Minibinder mutations against a DUF2383 domain-containing protein

Target sequence: MNHINQTNSECIDVCNELLRGERSAVEAYDIAIKKFSDEPKLNELSNIRNEHAVAIGILEVNIRSMRGEPDDDSGAWGTTVKMIQHTASFFGAESAIEALQNGEKHGVDLYTKALSDGHVLPECKEMIRAELLPRVNRHIVTLERLEELVD

Starting design, the first template: MEKLFKLVDEEFKDEKIQKKAKKGVKRVYAYLSEEEREKLDNADVEVIEDDGVFFPMKLDGLKLGIAFNDEANYTGMIKRPGKKAFMIFPN

Predicted structure:
Amino acid sequence: MNHINQTNSECIDVCNELLRGERSAVEAYDIAIKKFSDEPKLNELSNIRNEHAVAIGILEVNIRSMRGEPDDDSGAWGTTVKMIQHTASFFGAESAIEALQNGEKHGVDLYTKALSDGHVLPECKEMIRAELLPRVNRHIVTLERLEELVD
Amino acid sequence: MEKLFKLVDEEFKDEKIQKKAKKGVKRVYAYLSEEEREKLDNADVEVIEDDGVFFPMKLDGLKLGIAFNDEANYTGMIKRPGKKAFMIFPN
């Protein structure tokens, strides 16, 4: 990588923000999975959770290829995990799926913003376009289907 | 809203963090109508303290929650009767 300098630093920062979001998604899904006993819902939620775990790995490898250090926690996104922890007890079980939907839609916004960011390297944009953003879009569709089944 | 500012002052010790948390409260409240703000101003807030602070508020089917970490980053959530939950993410 012949561009390891200030320019790569800004790309690394963007990718670390995306990584922090993916770490929080895994934590949020783990909490939500513990709240459900319905086998079909558990399988779908587990599949989505595992895709977020794969996304963590993709982002970690990408950040290291730019000679960056992958963040190891969810940062400010931890407050979203805390909201998920309270969702079933305060907002109701239906709201747990809705909270995950909100999180995935926000993830789409972050990936879309990164695609328009001039500091993000073309290889990182291709990674987002080819692997990360399509997965998040599919998660939204799956969650909408699951929400209909909960009722 | 002044009830939540008092709770922020009680829950956070650092003045800089208190100011940041109050900005978060204002941002979440900006998503509420005047009628909704009036309802929630009359709601009891049973603060939950764990690895941060959670402010739950509910009245007449309207629910609002605000979660803070110890740095006053926040996530908000509004649940209106018959509507999908709406989340406010930190910016």

Every structure and outcome here is predicted by a model, and no binding has been measured.

1. Q: Binder M77, on strand 4, packs against target M83, F91 and A99. What does M77->V do? A: The design is far inferior by the score, so the template stays. Valine still meets target M83 and F91 but loses A99, and contacts with target H86, A76 and T79 disappear elsewhere. This hydrophobic patch probably needs more reach than a short, branched side chain offers.

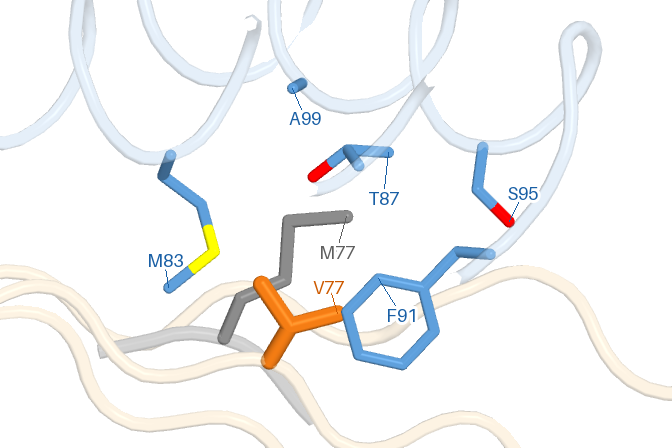
M77->V by target M83, F91 and A99, with the old side chain gray, the new one orange and target residues blue. Throughout, dashed lines are the polar contacts of just the one model drawn; the text follows the consensus of the predictions, so the two can differ.

2. Q: Binder Y74, on strand 4, hydrogen-bonds to target T79 through its backbone. How does Y74->M compare? A: By the score it is about level with the template, which is retained. Methionine only grazes target T79, and binder I48 leaves target H86. Neither the tyrosine ring nor these contacts seem essential.

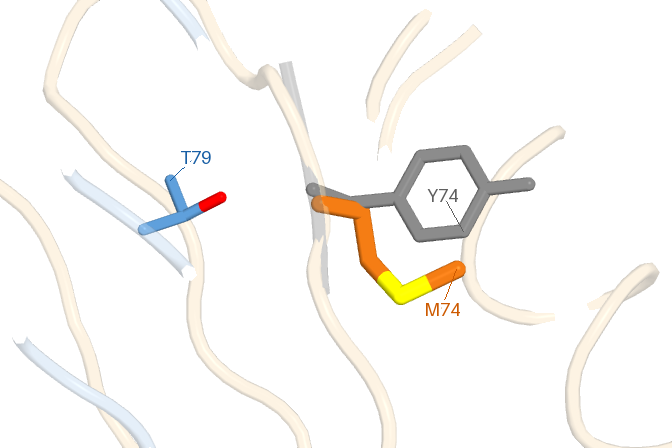
Y74->M beside target T79.

3. Q: Binder K63, on strand 3, hydrogen-bonds to the backbone of target F90 and packs on target F90 and F91. Binder F86, on strand 5, brushes target N102. What follows from K63->P + F86->A? A: The pair is far inferior by the score and is dropped. Proline keeps only target F91, which binder K79 no longer packs against, while alanine still brushes N102. Proline cannot replace lysine's hydrogen bond and may distort the strand, but losing the phenylalanine could also harm the fold.

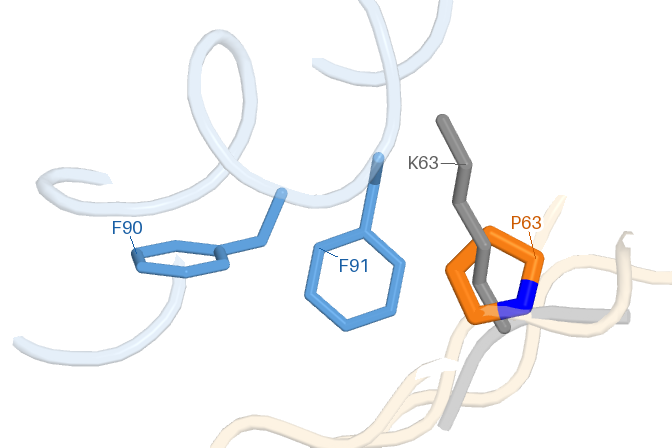
K63->P near target F90 and F91.

4. Q: Binder P56, on strand 2, rests on target F90, and binder G65, on strand 3, lightly touches target M83, F90 and F91. How does P56->N + G65->A fare? A: The score shows little change, and the template stands. Asparagine keeps the contact with F90, and alanine packs on all three of its neighbours. Salt bridges form to target K82 and E144, but binder F54 trades target M83 and F90 for K82. The gains and losses may offset each other.

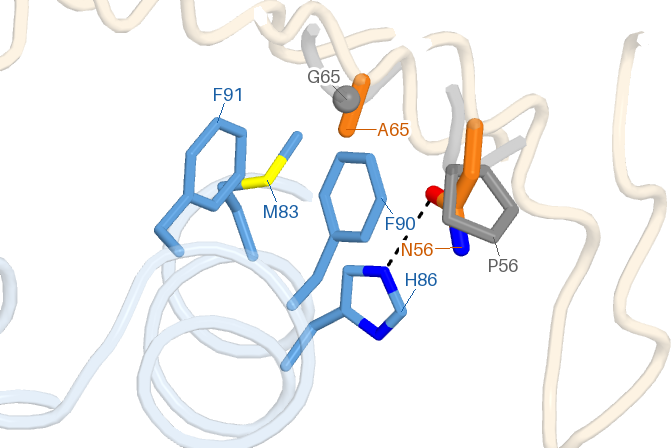
P56->N + G65->A among target M83, H86, F90 and F91.

5. Q: Binder N69, on strand 3, packs against target T79. What is the effect of N69->D? A: It is comparable by the score and is not adopted. Aspartate packs on T79 too, suggesting that this position accepts a negative charge on a side chain of similar shape.

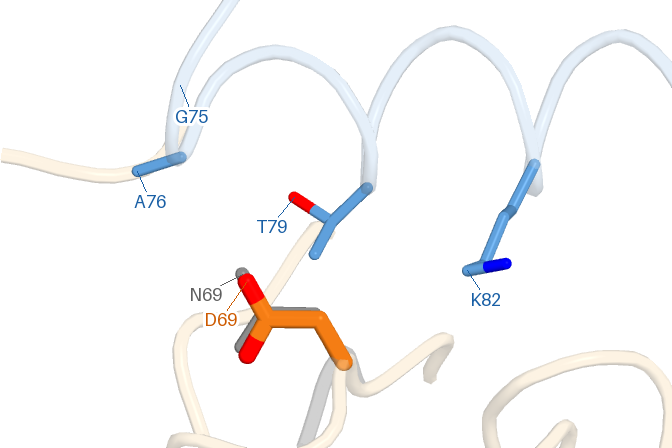
N69->D near target A76, T79 and K82.

6. Q: Binder G65 makes glancing contact with target M83, F90 and F91. What happens with G65->L? A: By the score this design is far inferior, leaving the template in place. The model finds no reliable placement for the binder. Since alanine fits here in design 4, the likely explanation is a gap with room for a methyl group but not for leucine.

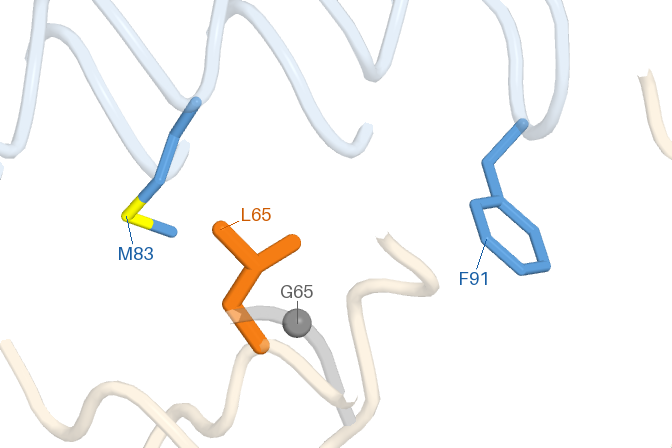
G65->L beside target M83 and F91.

7. Q: Binder T75, on strand 4, hydrogen-bonds to target T79 and T80, including the T80 backbone, and packs on both and on target M83. How does T75->A compare? A: It is inferior by the score and is set aside. Alanine still packs on the two threonines, and binder M87 gains a contact with T80, but the hydrogen bonds and M83 contact from position 75 are gone. Threonine probably suits this spot by combining a hydroxyl for polar partners with a methyl for packing.

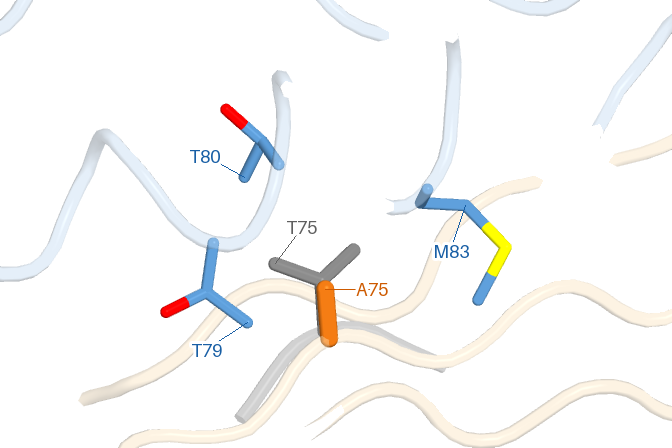
T75->A against target T79, T80 and M83.

8. Q: Binder F68, on strand 3, skims target T79 and K82, while binder T75 bonds to target T79 and T80 and packs on them and M83. What comes of F68->W + T75->Q? A: The result is far inferior by the score, and neither mutation is kept. Tryptophan only skims T79. Glutamine packs on T79 and M83 and bonds to T80, but lacks the bonds to T79 and the T80 backbone. Binder N69 and Y74 lose T79, although binder N73 gains a backbone bond to it. Glutamine may be too long for this snug site, but the bulkier tryptophan could share the blame.

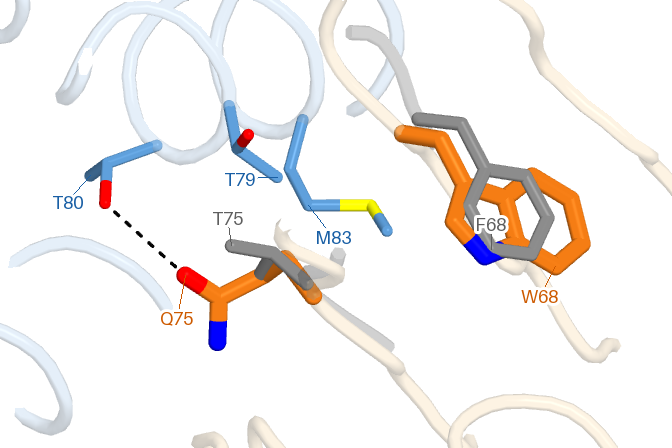
F68->W + T75->Q near target T79, T80 and M83.

9. Q: Binder A67, on strand 3, lightly touches target T79, K82 and M83, and binder P90, in a loop, grazes target A76, T79 and T80. How does A67->Y + P90->F fare? A: This design is superior by the score and becomes the template. Tyrosine packs on target T79 and K82, and phenylalanine on target A76 and W77. Binder D50 gains a salt bridge to target K82 and a hydrogen bond to target H86, while binder I48 and D51 each lose a contact. The rings plausibly fill space that the smaller residues leave open, though their separate contributions are unknown.

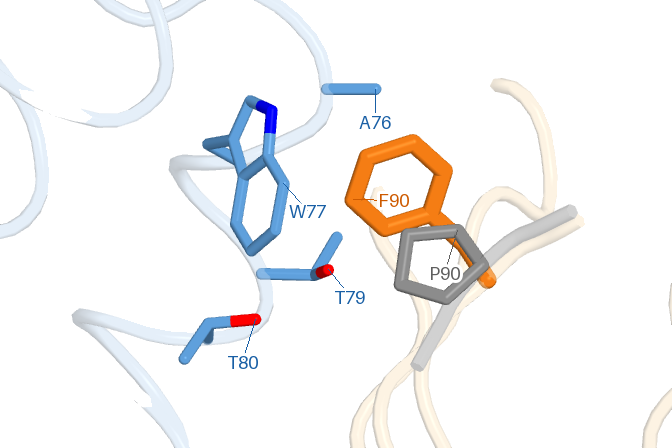
P90->F by target A76, W77, T79 and T80.

10. Q: Binder F89, on strand 5, packs among target W77, T80, N102, G103 and H106. What does F89->L do? A: The score marks it as far inferior, so the template from design 9 remains. Leucine just grazes T80, and binder M87 loses target M83. Being hydrophobic is apparently not enough: the pocket seems to need a broad, flat ring to span its walls.

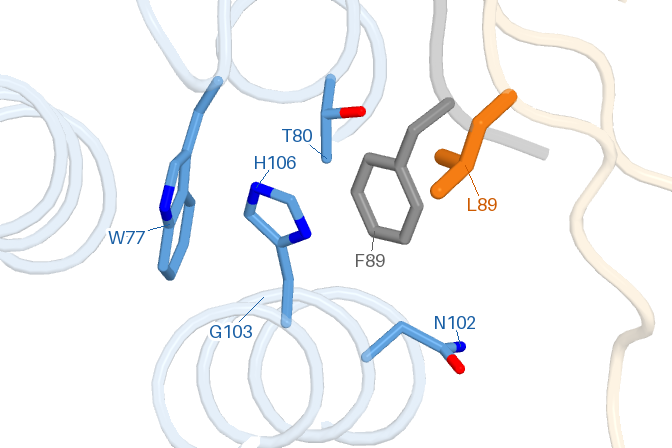
F89->L among target W77, T80, N102, G103 and H106.

11. Q: Binder Y67 packs on target T79 and K82, and binder N69 on target T79. What follows from Y67->D + N69->L? A: Together they are far inferior by the score and are discarded. No dependable arrangement of the complex emerges. Aspartate might be expected to pair with target K82, but it gives up the ring's packing surface, while leucine replaces a polar side chain. Either mutation could be responsible.

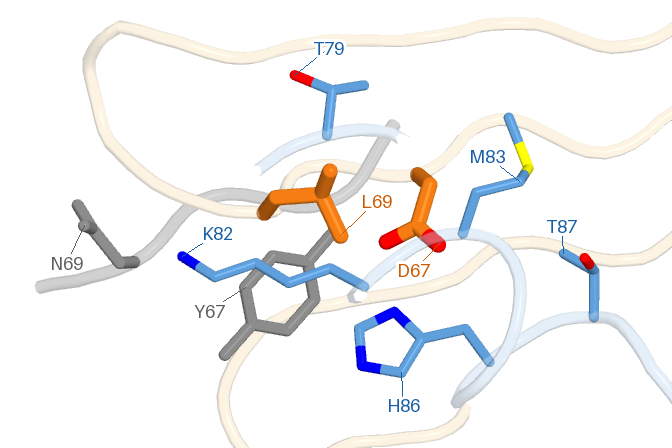
Y67->D + N69->L near target T79, K82 and M83.

12. Q: Binder P56 rests on target F90. How does P56->N fare alone on the present template? A: By the score it is superior, and it joins Y67 and F90 in the binder's new template. Asparagine packs on target F90 as proline does, and the new hydrogen bonds arise elsewhere, from binder N91 to target E17 and H106. The local contacts do not explain the gain, though removing proline may relax strand 2. Design 4 includes this mutation without benefit, so its effect may depend on the surrounding sequence.

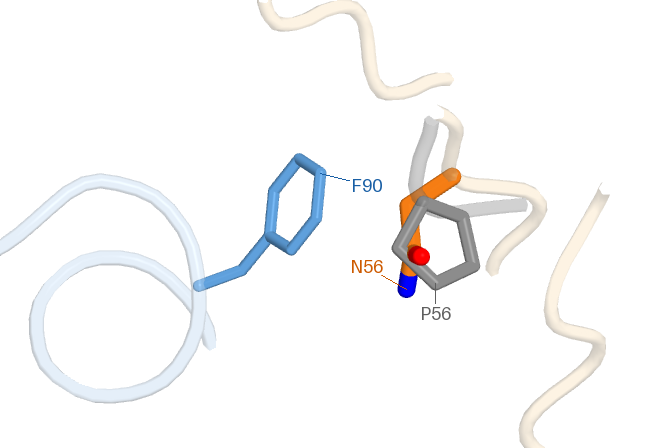
P56->N beside target F90.

13. Q: Binder Y74 makes a backbone hydrogen bond to target T79, and binder F89 sits among target W77, T80, N102, G103 and H106. What is the effect of Y74->F + F89->E? A: The design is far inferior by the score, and the template is unchanged. F74 preserves the backbone bond. Glutamate hydrogen-bonds to target T80 and N102 but loses the ring's packing, and binder K79 and K84 lose contacts with target E98, despite a few gains elsewhere. Designs 2 and 10 make position 89 the likelier cause, with a charge now placed in a pocket suited to a ring.

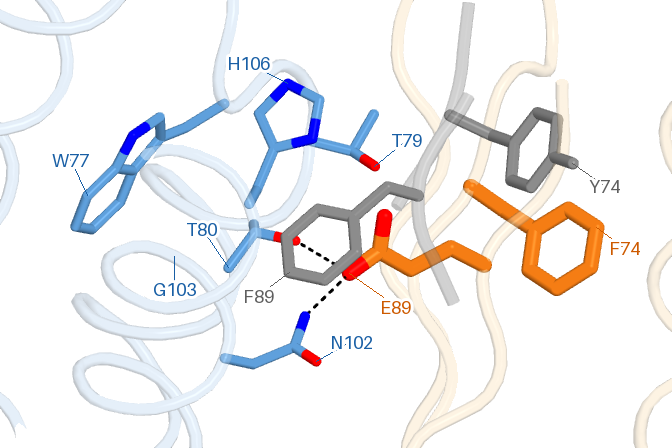
Y74->F + F89->E near target W77, T79, T80, N102 and H106.

14. Q: Binder F90 packs against target A76 and W77. How does F90->Y compare? A: It proves far inferior by the score and is not carried forward. Tyrosine makes no stable contact with the target, and binder N91 loses its bond to target E17 and its backbone bond to H106. The added hydroxyl may lack room or a partner on this nonpolar surface, displacing the end of the chain.

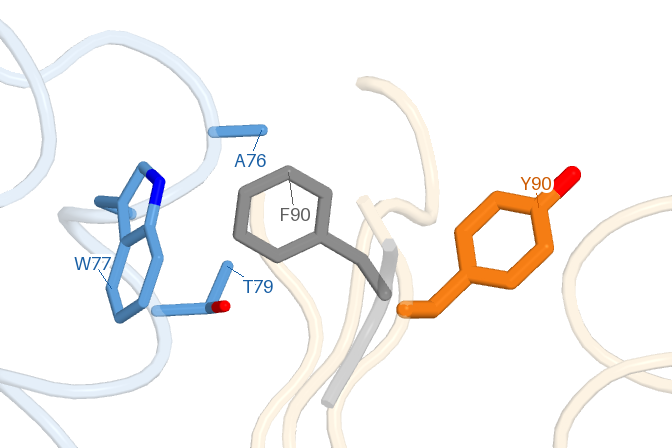
F90->Y near target A76, W77 and T79.

15. Q: Binder K58, on strand 2, lies against target F90, and binder Y67 against target T79 and K82. What happens with K58->A + Y67->E? A: By the score the pair is far inferior, and the template holds. The binder's position on the target becomes uncertain. Both mutations remove packing surface, lysine's long carbon chain and tyrosine's ring, and both make the binder more negative, so the cause cannot be assigned to one.

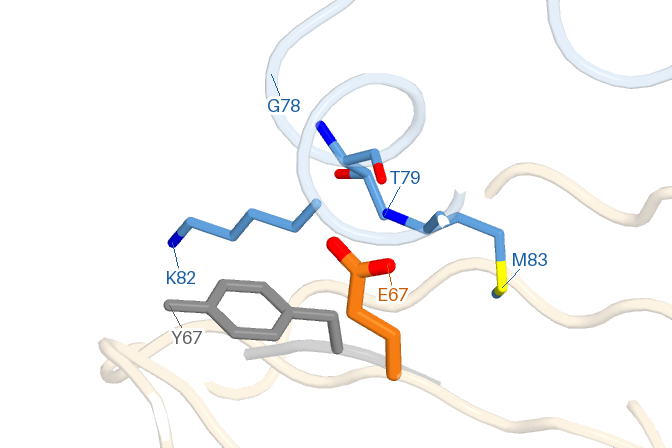
Y67->E near target T79, K82 and M83.

16. Q: Binder Y67 covers target T79 and K82, and binder F89 packs on target W77, T80, N102, G103 and H106. What comes of Y67->Q + F89->Q? A: This design is far inferior by the score, so the template is kept. The binder shifts on the target: Q67 packs on target M83 and bonds to target T87, while Q89 retains only N102. Contacts with target A76, T79 and K82 are lost, and others form with H86 and T87. Flexible polar side chains probably locate the binder less well than the rings, though the two effects cannot be separated.

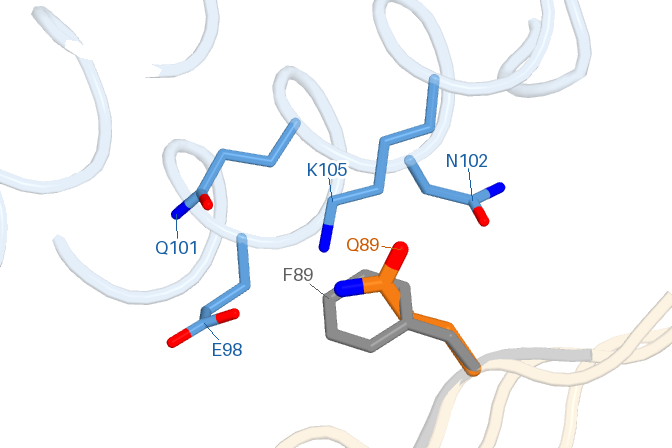
F89->Q near target E98, Q101, N102 and K105, with the old binder overlaid on the new pose.

The best overall is design 12, which carries P56->N + A67->Y + P90->F. It is far superior to the start by the score, and its interface is predicted with confidence.

Final sequence: MEKLFKLVDEEFKDEKIQKKAKKGVKRVYAYLSEEEREKLDNADVEVIEDDGVFFNMKLDGLKLGIYFNDEANYTGMIKRPGKKAFMIFFN

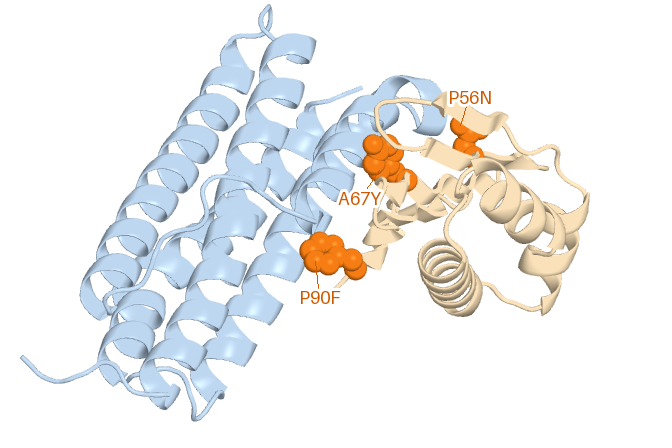
The final complex, with the target pale blue, the binder pale orange and side chains that differ from the start as orange spheres.

For this target, the predictions favor phenylalanine at binder 89, in the pocket lined by target W77, T80, N102, G103 and H106, and another at binder 90, against target A76 and W77. They favor a long hydrophobic methionine at binder 77, reaching target M83, F91 and A99, and a compact, hydrogen-bonding threonine at binder 75, by target T79 and T80. Tyrosine at binder 67, over target T79 and K82, also appears useful, though it never changes alone. Asparagine is preferred to proline at binder 56 once both new rings are present.

Around this core, the modelled interface has binder F54, K58 and K63 on target F90, and binder M87 on target M83, A99 and N102. Binder D50 and D51 pair with target K82, and binder K79 and K84 with target E98 and E147, although none of these supporting positions is tested singly. Binder 69 tolerates aspartate, and binder 74 methionine.

The predictions argue against leucine in the tight space at binder 65, shorter side chains at 75 or 77, non-aromatic residues at 89 and an added hydroxyl at 90. With less certainty, because the evidence comes from paired mutations, they also disfavor proline at binder 63 and acidic or amide side chains at 67.